# A helical minibinder against a YdhG-like domain

The binder covers a surface of strands and loops, rich in tyrosine and methionine and dotted with basic side chains, on a YdhG-like domain-containing protein from the Terrabacteria group. All structures and binding outcomes here come from a predictive model, and none has been measured experimentally.

Target: MEVTSKDIQAFLMTVEDKRKDDVLTLINMGKRLTKKEPKMWGTMVGFGKVHYRYKTGHEGDMFLFGFANRKQALTLYMSYDINQFDELKGLGTYKTGKGCLYIKKLSDINLDVLEKLIVKATNQLKNSDMITVVE

Starting design: EEEEEEEDEEVIRGLRDLLDEFEKIKSEMSSGDEDELKLLRQEFMQEVYDFLYENYSDRVDKSDDIVEMMDEIEEKIER

Modelled complex:
Amino acid sequence: MEVTSKDIQAFLMTVEDKRKDDVLTLINMGKRLTKKEPKMWGTMVGFGKVHYRYKTGHEGDMFLFGFANRKQALTLYMSYDINQFDELKGLGTYKTGKGCLYIKKLSDINLDVLEKLIVKATNQLKNSDMITVVE
Amino acid sequence: EEEEEEEDEEVIRGLRDLLDEFEKIKSEMSSGDEDELKLLRQEFMQEVYDFLYENYSDRVDKSDDIVEMMDEIEEKIER
Repeated sequence: MEVTSKDIQAFLMTVEDKRKDDVLTLINMGKRLTKKEPKMWGTMVGFGKVHYRYKTGHEGDMFLFGFANRKQALTLYMSYDINQFDELKGLGTYKTGKGCLYIKKLSDINLDVLEKLIVKATNQLKNSDMITVVE
Repeated sequence: EEEEEEEDEEVIRGLRDLLDEFEKIKSEMSSGDEDELKLLRQEFMQEVYDFLYENYSDRVDKSDDIVEMMDEIEEKIER
């Protein structure tokens, strides 16, 4: 995946009013937890940049943590196997998909638990032998 | 109605191309390397979701064929 030239401020203008506070909360959380500014990765807001390279030679870039403002829910991306983390039991009301976490609104979840999940998932990714931190 | 079917077919072809690339990369990986496979699944599904929502965000739940293709993708990546 690639960082696009799309402006974060333009993305923020597309966010419906009822979700603005939640989106800003996720942006501030991502900045604090990753120490990186948000950038657009296609339709997703991503924080940080890592380069992955498999032993086979296939390679690419990805963000450490990201989210999208999808019609049905805020969709968070941090790990393919989110269910590996015991912290999910205390997170609140959510759904999981393949490689993503669906949250209808942040008032349904425990933000301290969400922060622990993001930190654990991003540290797991950074510590992989296949990963080089780029930004 | 015919235009919608042509758009659905283009999206399905794009999703199939992504799945074919996933399977090619996976087939080249060493058997039992769970860390490589987890990372491959993670970055692949992010690519699929981005492709799907960039090209089809208003119709994602309305095409039976696209829903079936997404179900196939989600099933096959776990094998």

The binder has 79 residues and meets the target mainly through its second helix. Residues belong to the binder unless marked as the target's.

## Helix 2 and its neighbours

Round 1 changes I to L at position 25, D to K at position 35 and E to A at position 36, and scores far below the starting design. Originally, E36 rests against target Y54 and M130 and hydrogen-bonds to the backbone of target K55. The model cannot place the variant reliably, so contacts cannot show which change is responsible.

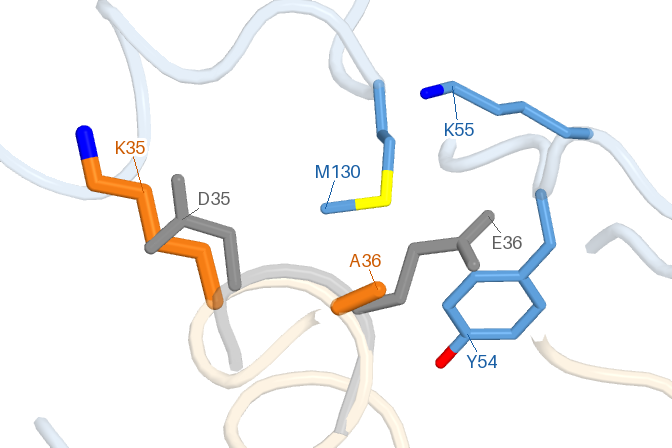
E to A at position 36 and D to K at position 35, overlaid on the earlier pose, with old side chains gray, new ones orange and target Y54, K55 and M130 blue. These views use one predicted model apiece and draw its polar contacts as dashes; the text goes by what most predictions agree on, which may be fewer bonds.

Round 2 changes Q to W at position 42, E to P at position 43 and M to I at position 45, and is predicted to impair binding severely. The original residues touch target Y52, Y54, M62 and Y80, among others, while the variant has no dependable placement. Proline, which lacks the backbone hydrogen that helices rely on, is a plausible cause.

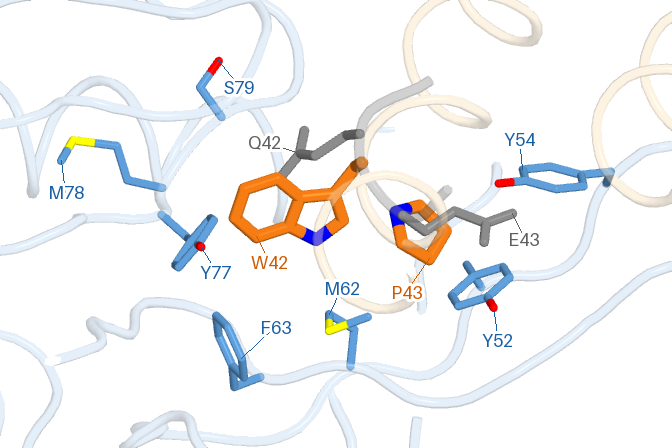
Q to W at position 42 and E to P at position 43, near target Y52, M62 and Y77.

Round 3 changes I to L at position 25 and Y to Q at position 49, and the modelled interface deteriorates. L25 still touches target H58. Q49 gains a hydrogen bond to target Y77 but gives up the tyrosine's contacts with target K98 and C100, possibly a poor trade in this setting.

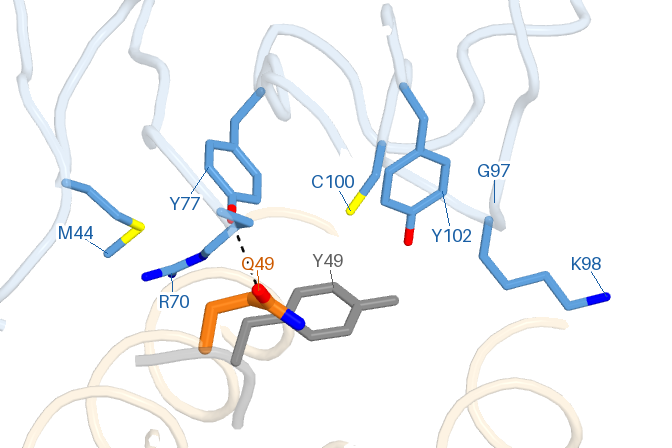
Y to Q at position 49, near target Y77, K98 and C100.

Round 4, with Q to M at position 42 and E to D at position 43, is much less likely to bind, by the model. Q42 originally lies against target M62, S79 and Y80, and E43 hydrogen-bonds to target Y52 and Y54. No trustworthy arrangement emerges for the variant, leaving the cause open.

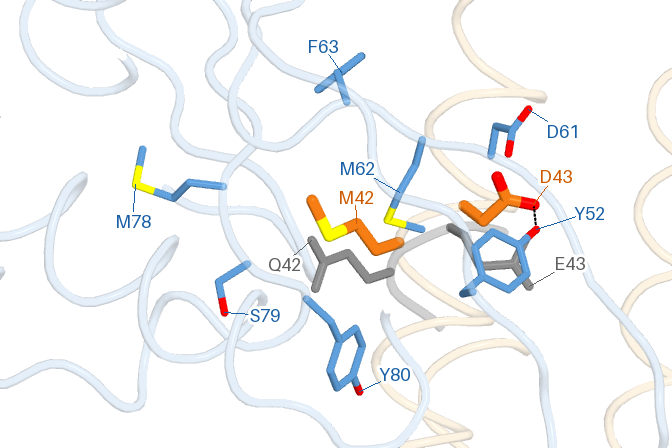
Q to M at position 42 and E to D at position 43, near target Y52, M62 and Y80.

Round 5 changes D to N at position 33, L to N at position 40 and E to N at position 54, and is expected to hurt greatly. The variant's placement is uncertain. Removing the charge that pairs D33 with target K55, or the leucine resting on target Y54, could contribute.

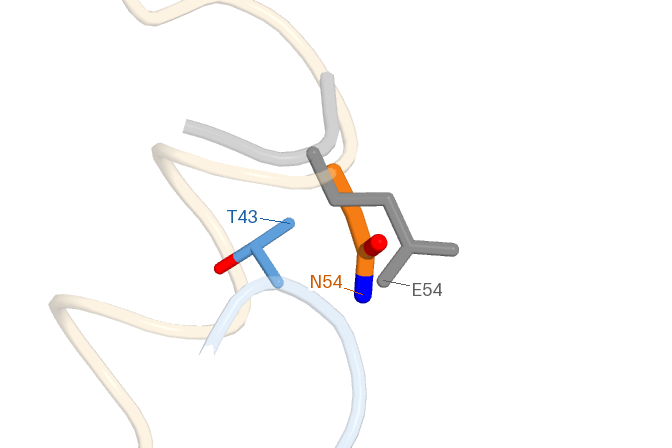
E to N at position 54, overlaid on the earlier pose beside target T43.

Round 6 changes Q to W at position 42 and Q to I at position 46, and is predicted to improve binding. W42 keeps the glutamine's contacts with target M62, S79 and Y80, adds target Y77, M78, G99 and L125, and hydrogen-bonds to the target backbone at S79 and G99. I46 stays on target M1 and exchanges target F63 for M44 and Y77.

Hydrophobic side chains probably suit this methionine-rich, aromatic patch better than glutamines do, though the credit cannot be divided. Nearby, K38 gains contact with target Y80 and D81. Both changes are carried forward in the best design so far.

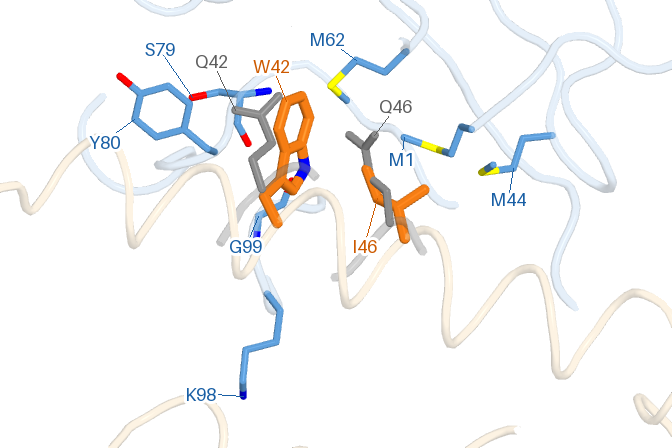
Q to W at position 42 and Q to I at position 46, near target M44, M62 and Y80.

## Around target Y54 and R70

Round 7 changes I to L at position 25 and E to A at position 36, and scores about level with the best design so far. L25 keeps target H58. A36 still touches target Y54 but loses target K55 and M130, suggesting those contacts are dispensable here. Neither change is kept.

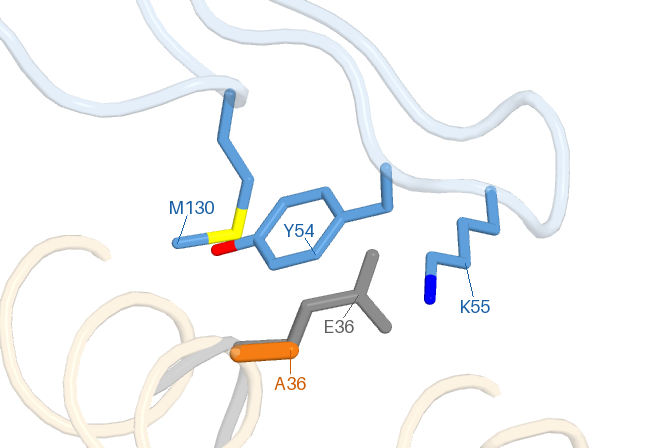
E to A at position 36, near target Y54, K55 and M130.

Round 8 changes L to I at position 39 and Y to I at position 53, and the modelled interface deteriorates sharply. I39 retains target Y80 and M130 but loses target Y52 and Y54, and E43 loses its hydrogen bond to the latter. I53 keeps target R70 and adds target T43. The losses point tentatively to position 39, where isoleucine, branching closer to the backbone, may fit poorly among the rings.

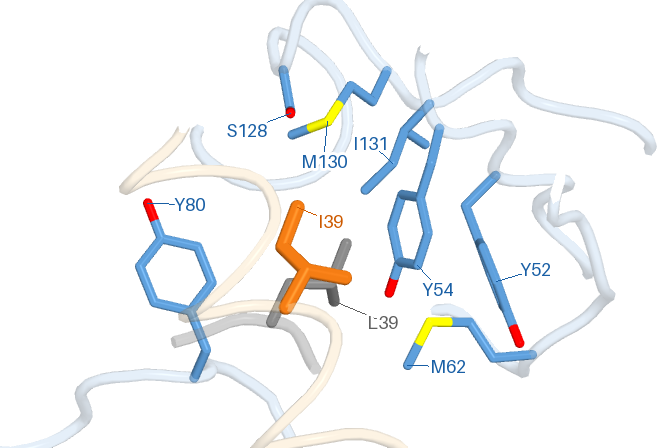
L to I at position 39, near target Y52, Y54, Y80 and M130.

Round 9, with E to M at position 28 and E to I at position 47, leaves predicted binding about the same and is set aside. M28 trades a hydrogen bond to target H58 for contact with target T56. I47 stays against target M1 without bonding to its backbone. Neither bond appears essential.

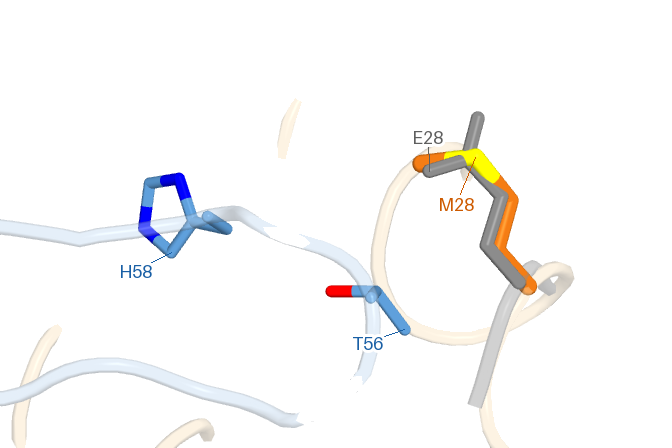
E to M at position 28, near target T56 and H58.

Round 10 changes M to I at position 45, Y to Q at position 53 and K to N at position 62, and is expected neither to help nor to hurt. I45 keeps target K98, and position 62 remains without a steady partner. Q53 adds hydrogen bonds to target R70 and the target N69 backbone, which may merely replace bonds to water. Nothing is carried forward.

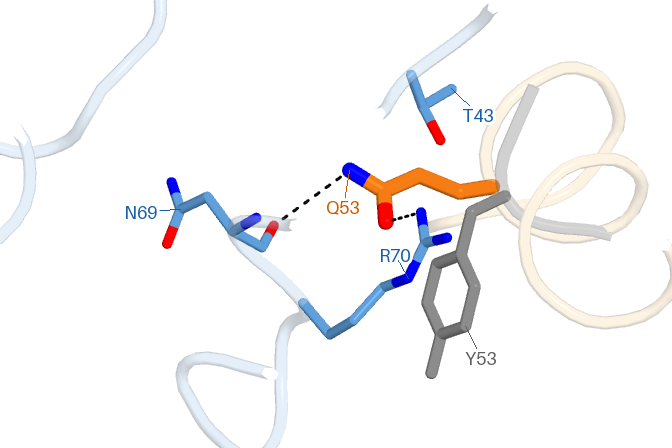
Y to Q at position 53, near target T43, N69 and R70.

Round 11 changes L to F at position 18, E to P at position 43 and K to N at position 62, and scores far below the best design so far. Positions 18 and 62 make no lasting target contact. P43 touches target Y52 but loses the glutamate's hydrogen bonds, and K38 loses its salt bridge to target D81. Proline may distort helix 2, although F18 could also disturb the binder's fold.

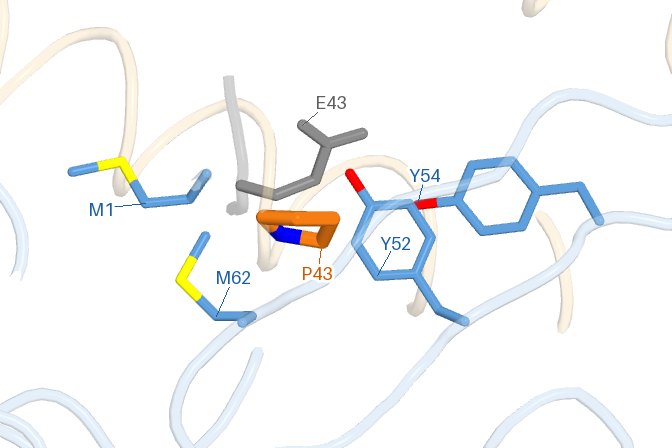
E to P at position 43, near target Y52, Y54 and M62.

Round 12 changes E to A at position 36, Y to Q at position 49 and Y to E at position 53, giving a design more likely to bind, by the model. Y49 by now only grazes target R70, whereas Q49 hydrogen-bonds to target Y77 and Y102. E53 keeps target R70 and adds target T43, while A36 retains only target Y54.

Q49 also appears in round 3, but with W42 and I46 present the tyrosine has less contact to lose, which may explain the different result. No change is tested alone, and all three join the best design so far.

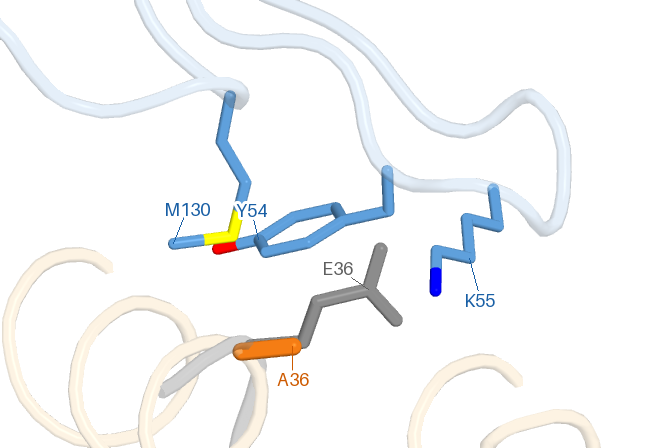
E to A at position 36, beside target Y54, K55 and M130.

## The flanking helices and the polar contacts of helix 2

Round 13 changes I to L at position 25 and E to K at position 28, with no clear effect on predicted binding. The new residues touch target H58 and T56 respectively, as the old ones do, so the sign of the charge at position 28 seems unimportant. Neither is kept.

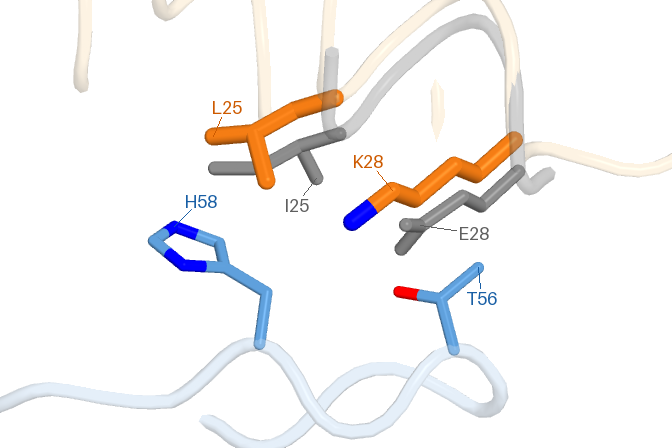
I to L at position 25 and E to K at position 28, near target T56 and H58.

Round 14, with E to V at position 21 and E to Q at position 54, scores much like the best design so far, which stands. V21 loses a faint contact with target H58. Q54 stays on target T43 but drops the salt bridge to target K6, apparently at little cost.

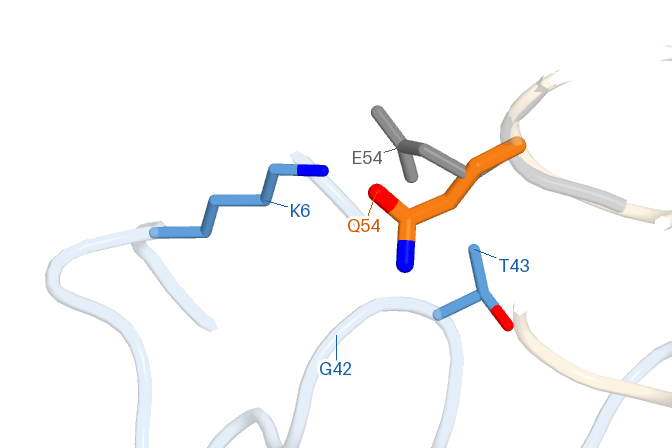
E to Q at position 54, near target K6 and T43.

Round 15 changes E to L at position 43 and E to S at position 78, and the modelled interface holds steady. L43 gives up the hydrogen bonds to target Y52 and Y54 and lies against target Y52 and M62. S78 loses the salt bridge to target K98. Leucine favors helices more than proline or aspartate does, so helix stability and packing may matter more at position 43 than hydrogen bonds. Both changes are set aside.

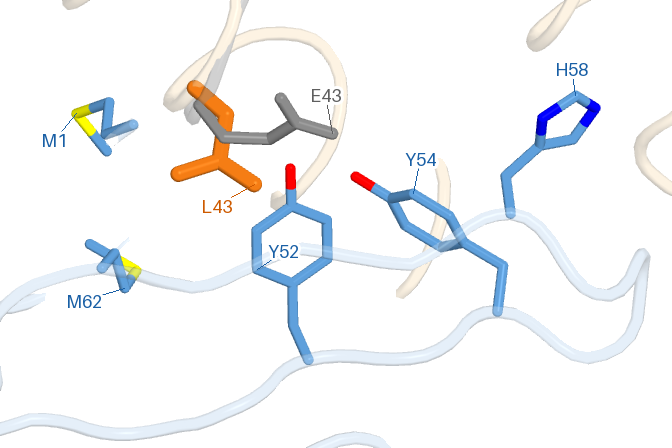
E to L at position 43, near target Y52, Y54 and M62.

Round 16 changes S to D at position 30, E to Q at position 53 and E to S at position 78, and is about as likely to bind, by the model. Position 30 still has no steady contact. Q53 adds hydrogen bonds to target N69 and R70, and S78 replaces the salt bridge to target K98 with a hydrogen bond. None is adopted.

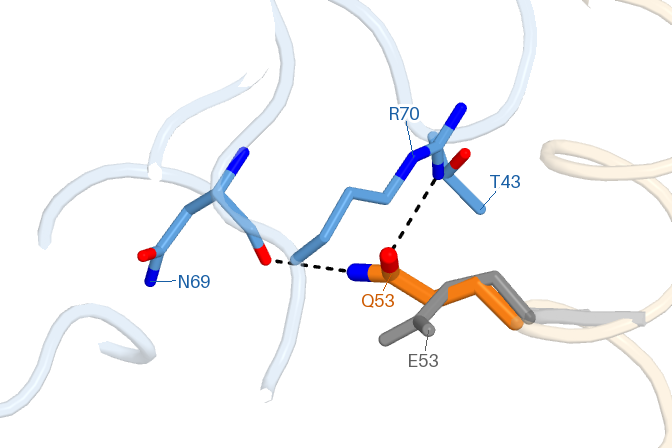
E to Q at position 53, near target T43, N69 and R70.

Round 17 changes D to K at position 35, M to I at position 45 and E to Q at position 53, and predicted binding hardly moves. K35 loosens contact with target Y80, as I45 does with target K98, while Q53 again bonds to target N69 and R70. These effects may be small or may cancel. The best design so far stands.

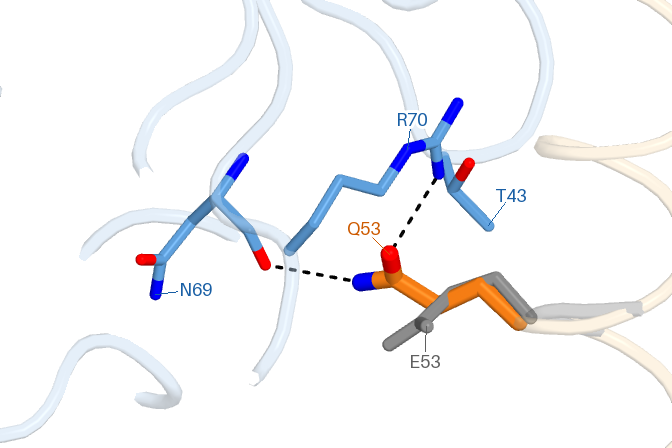
E to Q at position 53, beside target T43, N69 and R70.

Round 18, with E to N at position 28 and E to Q at position 47, is expected to make little difference and is not kept. N28 remains on target T56. Q47 touches target M1 without the backbone hydrogen bond, echoing round 9.

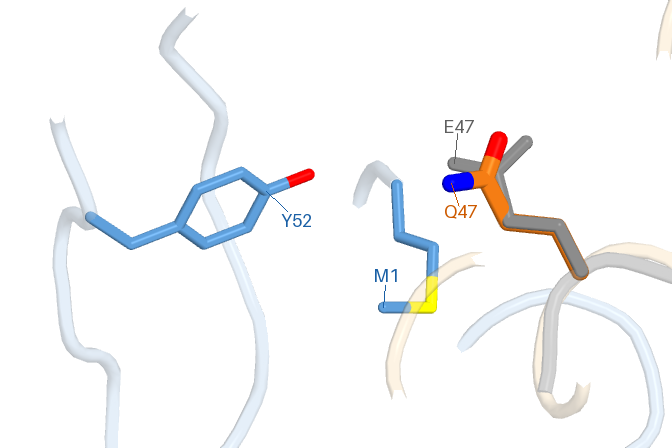
E to Q at position 47, near target M1 and Y52.

Round 19 changes L to I at position 40, D to P at position 50 and E to P at position 53, and is predicted to impair binding. I40 touches target Y54, but its backbone no longer bonds to it. P50 loses the hydrogen bonds to target T43 and contact with target M44, and P53 leaves target T43 and R70. The prolines probably disrupt this end of helix 2, though I40 may contribute.

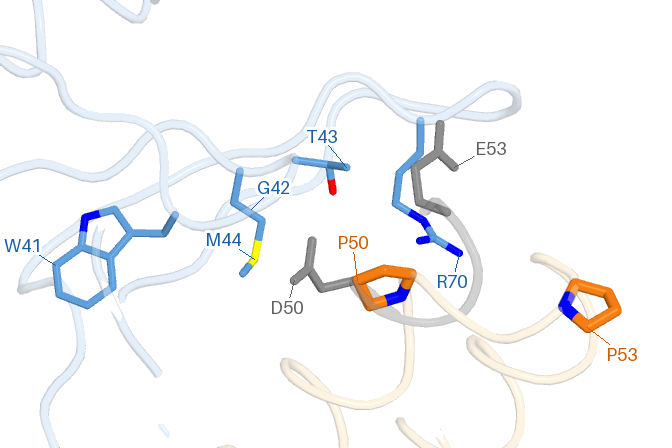
D to P at position 50 and E to P at position 53, near target T43, M44 and R70.

## The whole interface

The best design overall comes from round 12 and scores far above the start. It carries A36, W42, I46, Q49 and E53, and its interface is predicted with confidence.

Final design: EEEEEEEDEEVIRGLRDLLDEFEKIKSEMSSGDEDALKLLRWEFMIEVQDFLEENYSDRVDKSDDIVEMMDEIEEKIER

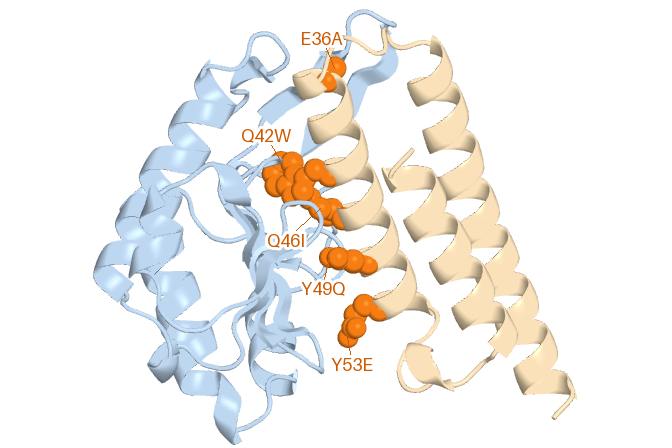
The final complex, with the target pale blue, the binder pale orange and side chains that differ from the start as orange spheres.

The predictions favor an unbroken helix 2 with a hydrophobic centre: tryptophan at position 42 among target M62, Y77 and Y80, together with isoleucine at position 46 against target M1 and M44. They also appear to favor leucines at positions 39 and 40 beside target Y54. Further along, the favored design uses polar side chains, with Q49 bonding to target Y77 and Y102 and D50 to target T43. Because changes come in groups, each individual preference is an inference.

Position 43 accepts glutamate or leucine, and positions 28, 47, 54 and 78 tolerate losing their negative charge, while extra hydrogen bonds at position 53 bring no evident gain. The predictions argue chiefly against proline within helix 2 and, more tentatively, against isoleucine at position 39.